Fitting a minibinder to a HAMP domain-containing protein

This site poses a mixed chemical problem: acidic and basic side chains, which are costly to remove from water, lie beside a helical surface of small nonpolar residues and a histidine. The target is a HAMP domain-containing protein from unclassified Acidobacteriota.

Target sequence: MDWVSELRHGFRQLPTGQAAGVSFADREDAIGDVGREFNALAAALGEAGPGGLGREQVHALRNRLAGILAALHVLRAGEELSSEQKEELRDVFEEARKLDAAWRGGRA

Starting binder, 89 residues: SVEVEKLKKKLKKLIKKQEKLIDKVKEISKNFDFSKDVKNTLRLSIRVVKVVKKQVDGVEDEDELEFKIDIIGHLHNRLKKEAKKDLAQ

The predicted pose of the binder on its target:
Amino acid sequence: MDWVSELRHGFRQLPTGQAAGVSFADREDAIGDVGREFNALAAALGEAGPGGLGREQVHALRNRLAGILAALHVLRAGEELSSEQKEELRDVFEEARKLDAAWRGGRA
Amino acid sequence: SVEVEKLKKKLKKLIKKQEKLIDKVKEISKNFDFSKDVKNTLRLSIRVVKVVKKQVDGVEDEDELEFKIDIIGHLHNRLKKEAKKDLAQ
């Protein structure tokens, strides 16, 4: 599975609270940075559970999401991505925005 | 616009703060073996600062500037916290 496809699948599973880590987190490049940030987010969400998020947990989750977006920003600036990869990453950004909004709204 | 120029100034100031923190962590690392967490955050921080620093003068969208401020700020706070944790042990 392509790393972008794996990342997209991982993001779609995050709302379930049962997202598995991605396989590319041990790479020593910018793709590895994305994987490490994603796995940290998935682990933090699994610990908190989807329905029991306190203020500190929400803050930590949103900070991990910011780390993923930071790592992706580096890749988009320096990498030649295929049209298919670009489309999948748009889905990832959309899922990320939905999660962030849900976490903000769940605390109101 | 006035809002764009304010955000650019804020981002440039934050970039300088992050560069100073990066330099401080690098200097300490010469005689201190930081954890993998710090090393990973440092590497990501360096990569992100390099990219954002090249982009800042060309950005005219407020939302794009706020995004860049958010990711630099996040990495700044995270690097500082992780490095302090390691040094306290």

Every structure and outcome here is computed, and nothing is measured in a laboratory. Each candidate adds mutations to the template, the best design so far, and is compared with it. Residues belong to the binder unless marked as the target's.

Q: D37 in helix 2 has no steady partner, while K68 in helix 3 hydrogen-bonds to target H73. Is D37E+K68E predicted to improve on the starting template?

A: Yes, and it becomes the template. E37 forms a salt bridge with target R64, plausibly through its longer reach, and E68 both hydrogen-bonds to and rests against target H73. Either mutation could be responsible.

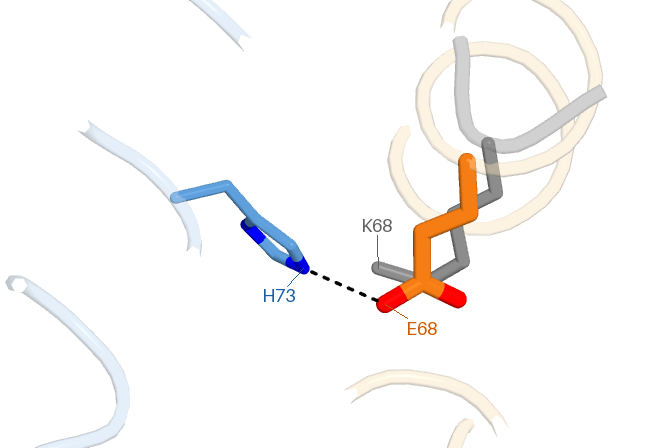
K68E beside target H73, with the old side chain gray, the new one orange and the target blue. In every panel, a dashed line is a polar contact in that particular model; a bond that most other predictions lack is treated as absent in the text.

Q: V51 in helix 2 lies against target V74 and A77, and E68 hydrogen-bonds to target H73. Is V51L+E68L a stronger binder in the prediction?

A: No, it is predicted to be far weaker. L51 trades target V74 for target H73, which L68 touches without a hydrogen bond. The bulkier L51 may fit poorly, though its effect is not isolated.

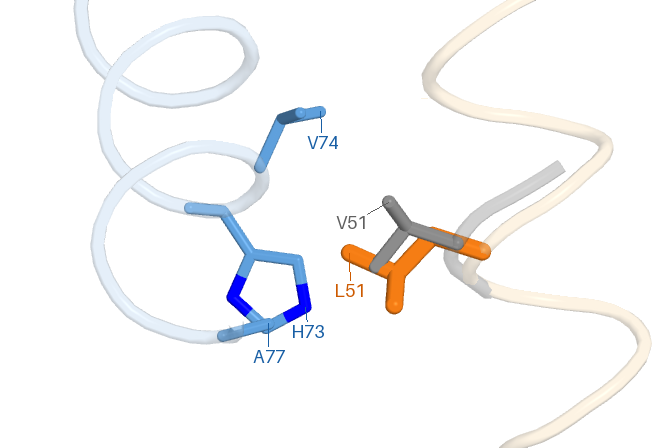
V51L with target H73, V74 and A77.

Q: Neither loop residue D33 nor G58 in helix 2 steadily touches the target. With D33P+G58D, would the modelled binder hold on more firmly?

A: No, the predicted hold is about the same, and the template stays. Neither new residue makes steady contact, which probably explains the indifference.

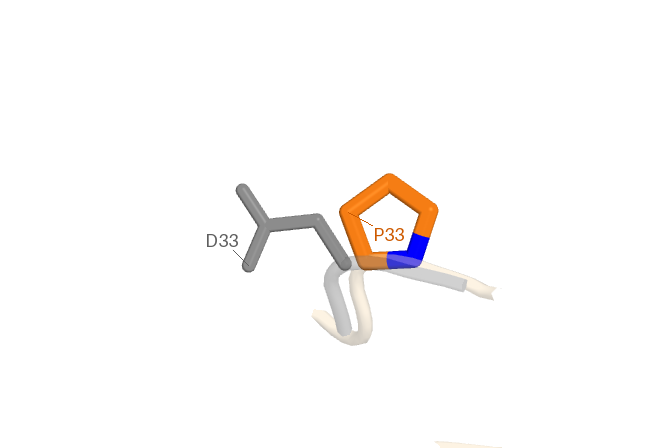
D33P, with no target residue near enough to draw.

Q: R43 in helix 2 forms a salt bridge with target D33 near the like-charged target R36, and L75 in helix 3 grazes target A70. Is R43L+L75H a predicted improvement?

A: No, a large step backward, with no reliable placement on the target. A lost charge pair or a polar ring beside alanine might contribute.

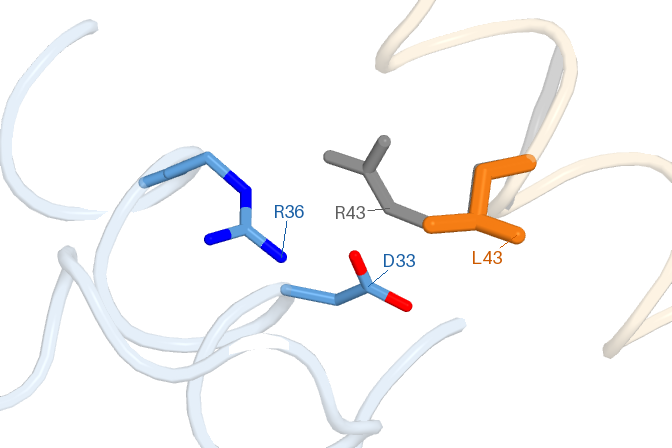
R43L, overlaid on the template's pose, with target D33 and R36.

Q: In helix 3, E64 brushes target H73, and F67 nestles against target L69, H73 and F93. Is E64P+F67L expected to bind more strongly?

A: No, predicted binding is much weaker. L67 keeps only target F93, P64 has no steady partner, and the bridge from E37 to target R64 disappears. Leucine probably covers less than the ring does, and proline may disturb the helix.

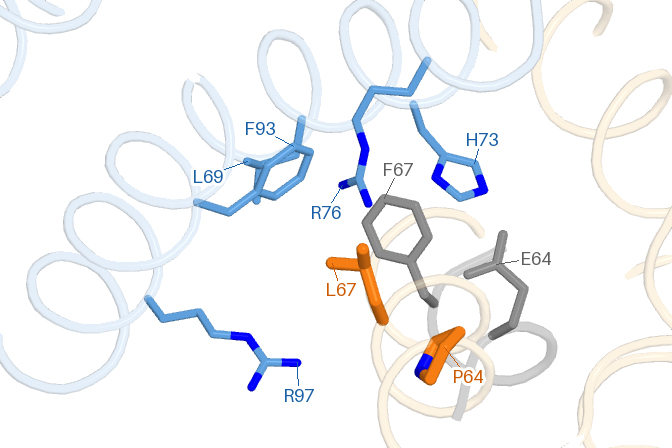
E64P+F67L with target L69, H73, R76, F93 and R97.

Q: L44 in helix 2 touches target D33, E37, G67 and A71, while F67 meets target L69, H73 and F93. Would L44V+F67H give a firmer predicted hold?

A: No, a far looser one, and the model finds no convincing arrangement. Shortening one hydrophobic side chain and making another polar plausibly undermines the packing.

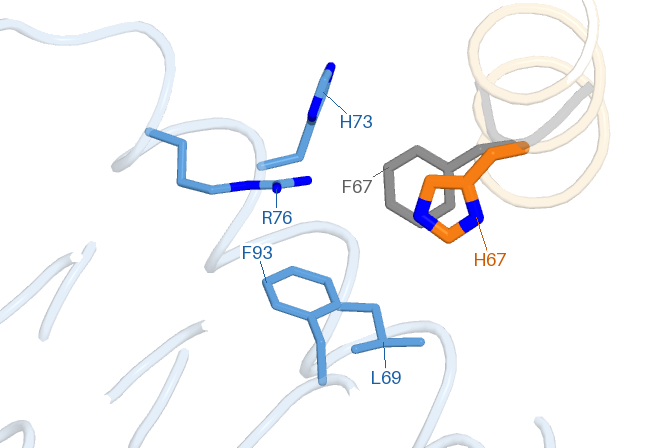
F67H, overlaid on the template's pose, with target L69, H73, R76 and F93.

Q: V48 in helix 2 sits against target A70 and V74, and E68 hydrogen-bonds to target H73. Is V48T+E68M predicted to improve on the template?

A: Yes, and both mutations carry forward. The new side chains only skim the old partners, while L44 gains target A70 and H74 gains target R62. A small resettling may help, but the local contacts do not explain the gain.

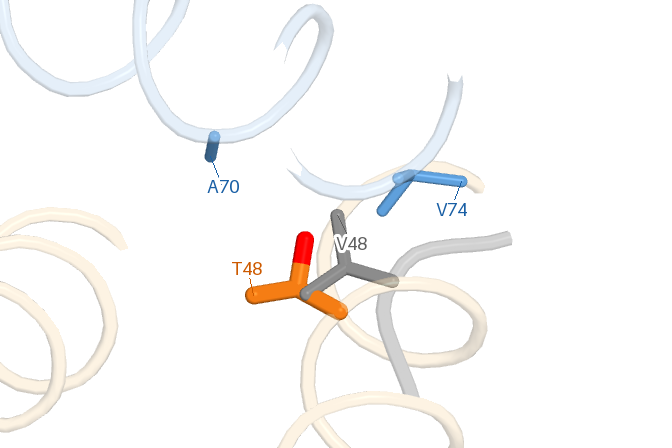
V48T with target A70 and V74.

Q: R47 in helix 2 pairs with target D33 and touches target V74. R78 in helix 3 pairs with target E37 near target R64. Is R47Y+R78L a stronger predicted binder?

A: No, it is computed to be far weaker, with no dependable pose. Neutral replacements cannot form either salt bridge, a likely cause.

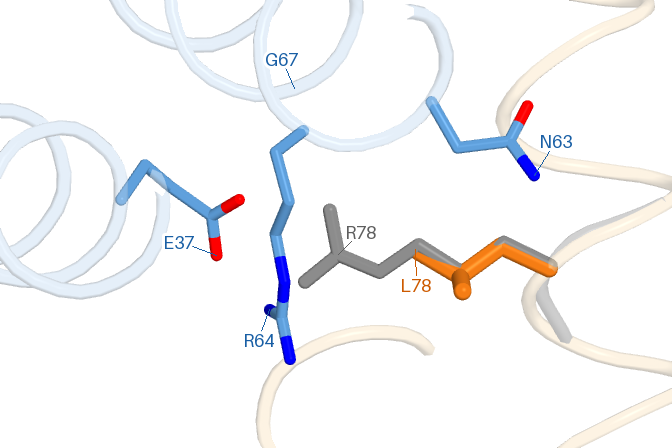
R78L, overlaid on the template's pose, with target E37, N63, R64 and G67.

Q: E37 forms a salt bridge with target R64, as R43 does with target D33. With E37T+R43K, would the modelled grip be firmer?

A: No, the predicted grip is much looser. T37 has no steady partner, and K43 merely brushes target E28. Losing both bridges without compensation may explain it.

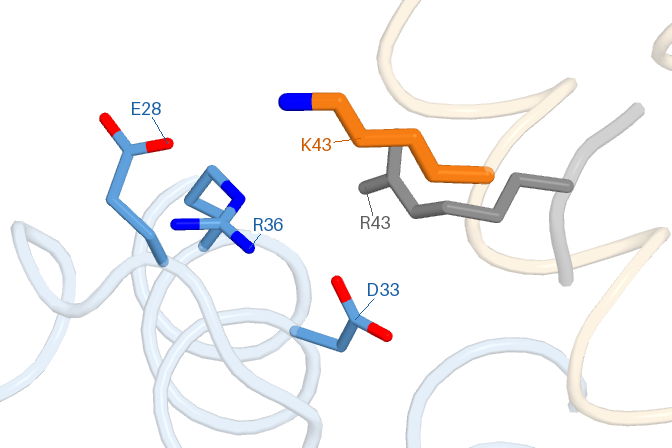
R43K with target E28, D33 and R36.

Q: R47 contacts target D33 and V74, and I71 in helix 3 rests on target A70 and H73. Is R47M+I71W a predicted improvement?

A: No, a large setback that leaves the placement uncertain. Methionine lacks the charge to pair with aspartate, and tryptophan may be too large against the target's helix.

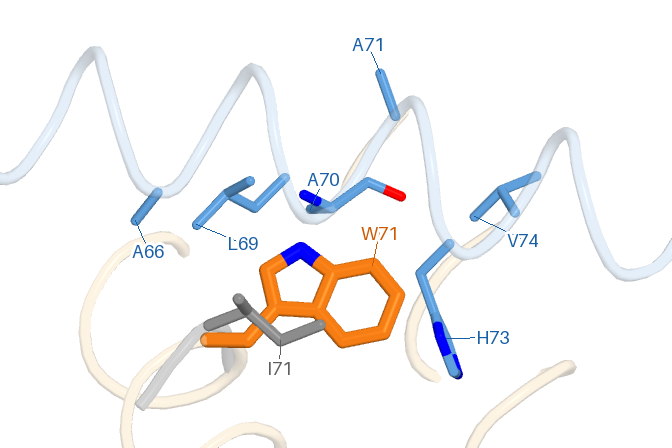
I71W, overlaid on the template's pose, with target residues including A66, A70 and H73.

Q: E64 lightly touches target H73, and L75 grazes target A70. Is E64L+L75V expected to be a stronger binder?

A: No, it is predicted to be far weaker, without a trustworthy pose. Such faint original contacts do not explain so large a loss.

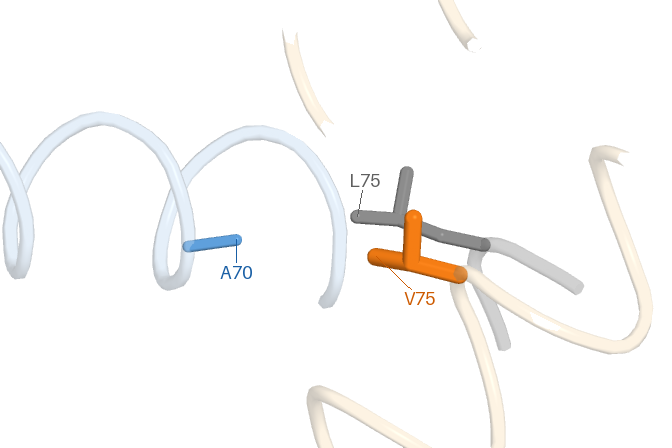
L75V with target A70.

Q: R43 pairs with target D33, and Q55 in helix 2 hydrogen-bonds to target H73. Would R43M+Q55S hold on more firmly in the model?

A: No, the computed hold is far less firm. Neither replacement keeps a steady contact. Methionine is uncharged, and serine is probably too short to reach the histidine.

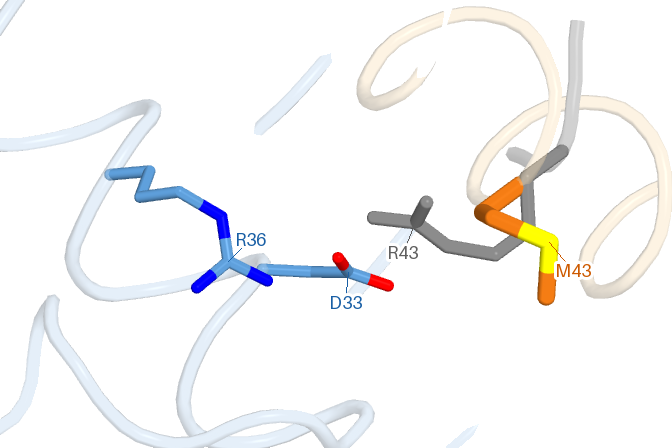
R43M with target D33 and R36.

Q: R47 and R78 form salt bridges with target D33 and E37, respectively. Is R47H+R78A predicted to improve on the template?

A: No, it falls far behind and cannot be placed reliably. As with R47Y+R78L, the acidic patch seems to need at least one of these arginines.

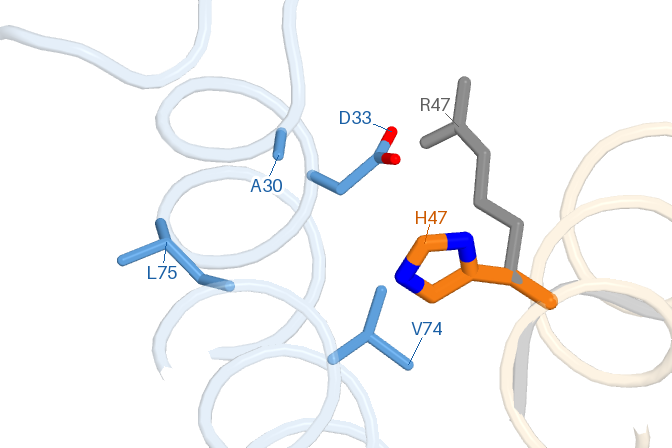
R47H, overlaid on the template's pose, with target A30, D33, V74 and L75.

Q: L44 lies over target G67, A70 and A71, and T48 skims target A70 and V74. Is L44H+T48V a stronger predicted binder?

A: No, it is modelled as much weaker, with no settled pose. Earlier templates tolerate V48, so suspicion falls on the polar H44 facing glycine and alanines.

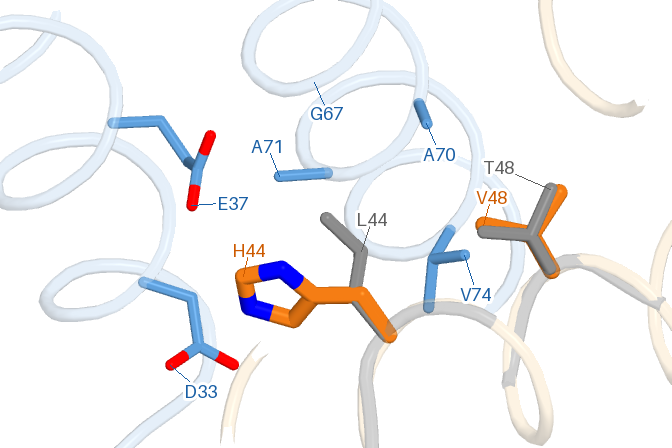
L44H+T48V, overlaid on the template's pose, with target residues including G67, A70, A71 and V74.

Q: Binder E37 pairs with target R64, and binder R78 with target E37. Would E37A+R78Q tighten the predicted hold?

A: No, the predicted hold loosens greatly, and no credible arrangement emerges. Removing complementary charges at both positions is the likely cost.

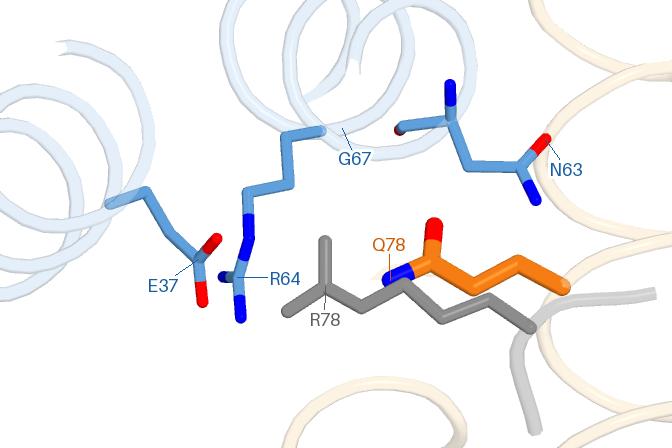
R78Q with target E37, N63, R64 and G67.

Q: R43 bridges to target D33, and L75 just reaches target A70. Is R43K+L75V a predicted improvement?

A: No, a large step backward. V75 still grazes target A70, but K43 has no steady partner. E64 gains a salt bridge with target R76 while E37 loses its bridge to target R64, perhaps a poor exchange.

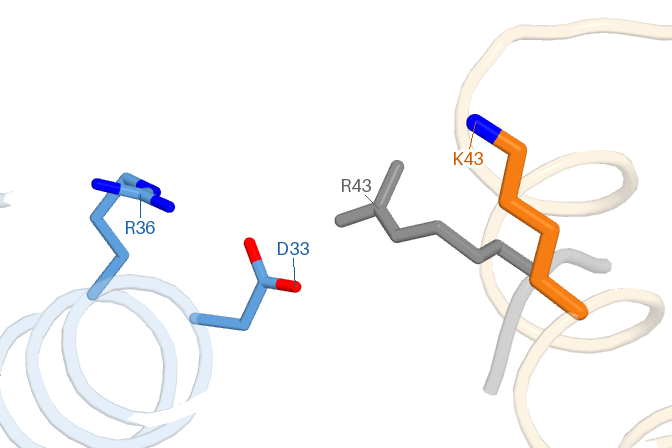
R43K with target D33 and R36.

Q: R43 pairs with target D33 near target R36. H74 in helix 3 touches target R62 and A66 and hydrogen-bonds to target N63. With R43G+H74K, would the modelled binder hold on more firmly?

A: Yes, the predicted hold is firmer, and this becomes the template. G43 makes no steady contact, and K74 rests on target A66 near the like-charged target R62. N40, L44 and R47 gain packing against target R36, D33 and D29, respectively. Glycine may let helix 2 settle closer, offsetting the lost bridge, but neither mutation is tested alone.

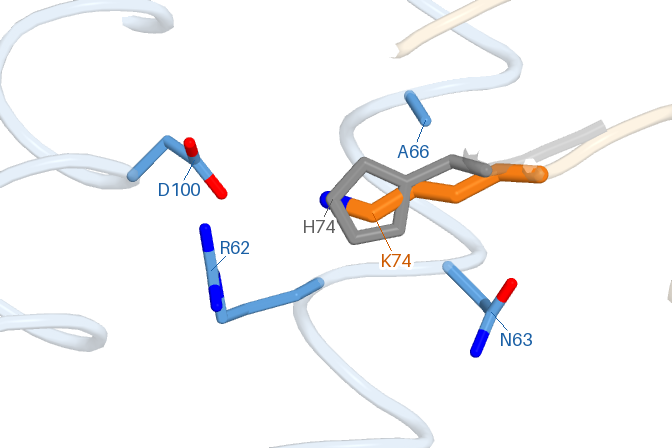
H74K with target R62, N63, A66 and D100.

The best design overall carries D37E+R43G+V48T+K68M+H74K. It is predicted to be far better than the start, with a confidently modelled interface.

Final sequence: SVEVEKLKKKLKKLIKKQEKLIDKVKEISKNFDFSKEVKNTLGLSIRTVKVVKKQVDGVEDEDELEFMIDIIGKLHNRLKKEAKKDLAQ

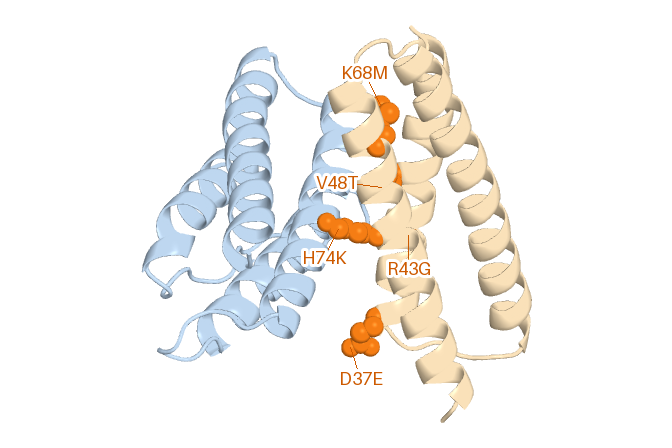
The final complex, with the target pale blue, the binder pale orange and side chains that differ from the start as orange spheres.

The predictions favor a hydrophobic center on helices 2 and 3: L44 over target G67, A70 and A71, I71 against target A66 and A70, and aromatic F67 among target L69, H73, F93 and R97. Compact T48 and V51 suit the surface at target A70 and V74, while Q55 offers target H73 a hydrogen bond.

Around that center, they favor long, positive R47 and R78 facing target D33 and E37. Glutamate at binder position 37 is also retained, although its bridge to target R64 is absent from the final model. R43 is dispensable when glycine replaces it alongside H74K, whereas candidates with leucine, lysine or methionine there fare badly.

The predictions disfavor removing the arginines at 47 and 78, shrinking 44 or 67 or making them polar, enlarging 51 or 71, and replacing L75. Because the mutations come in pairs, each single-position preference remains an inference.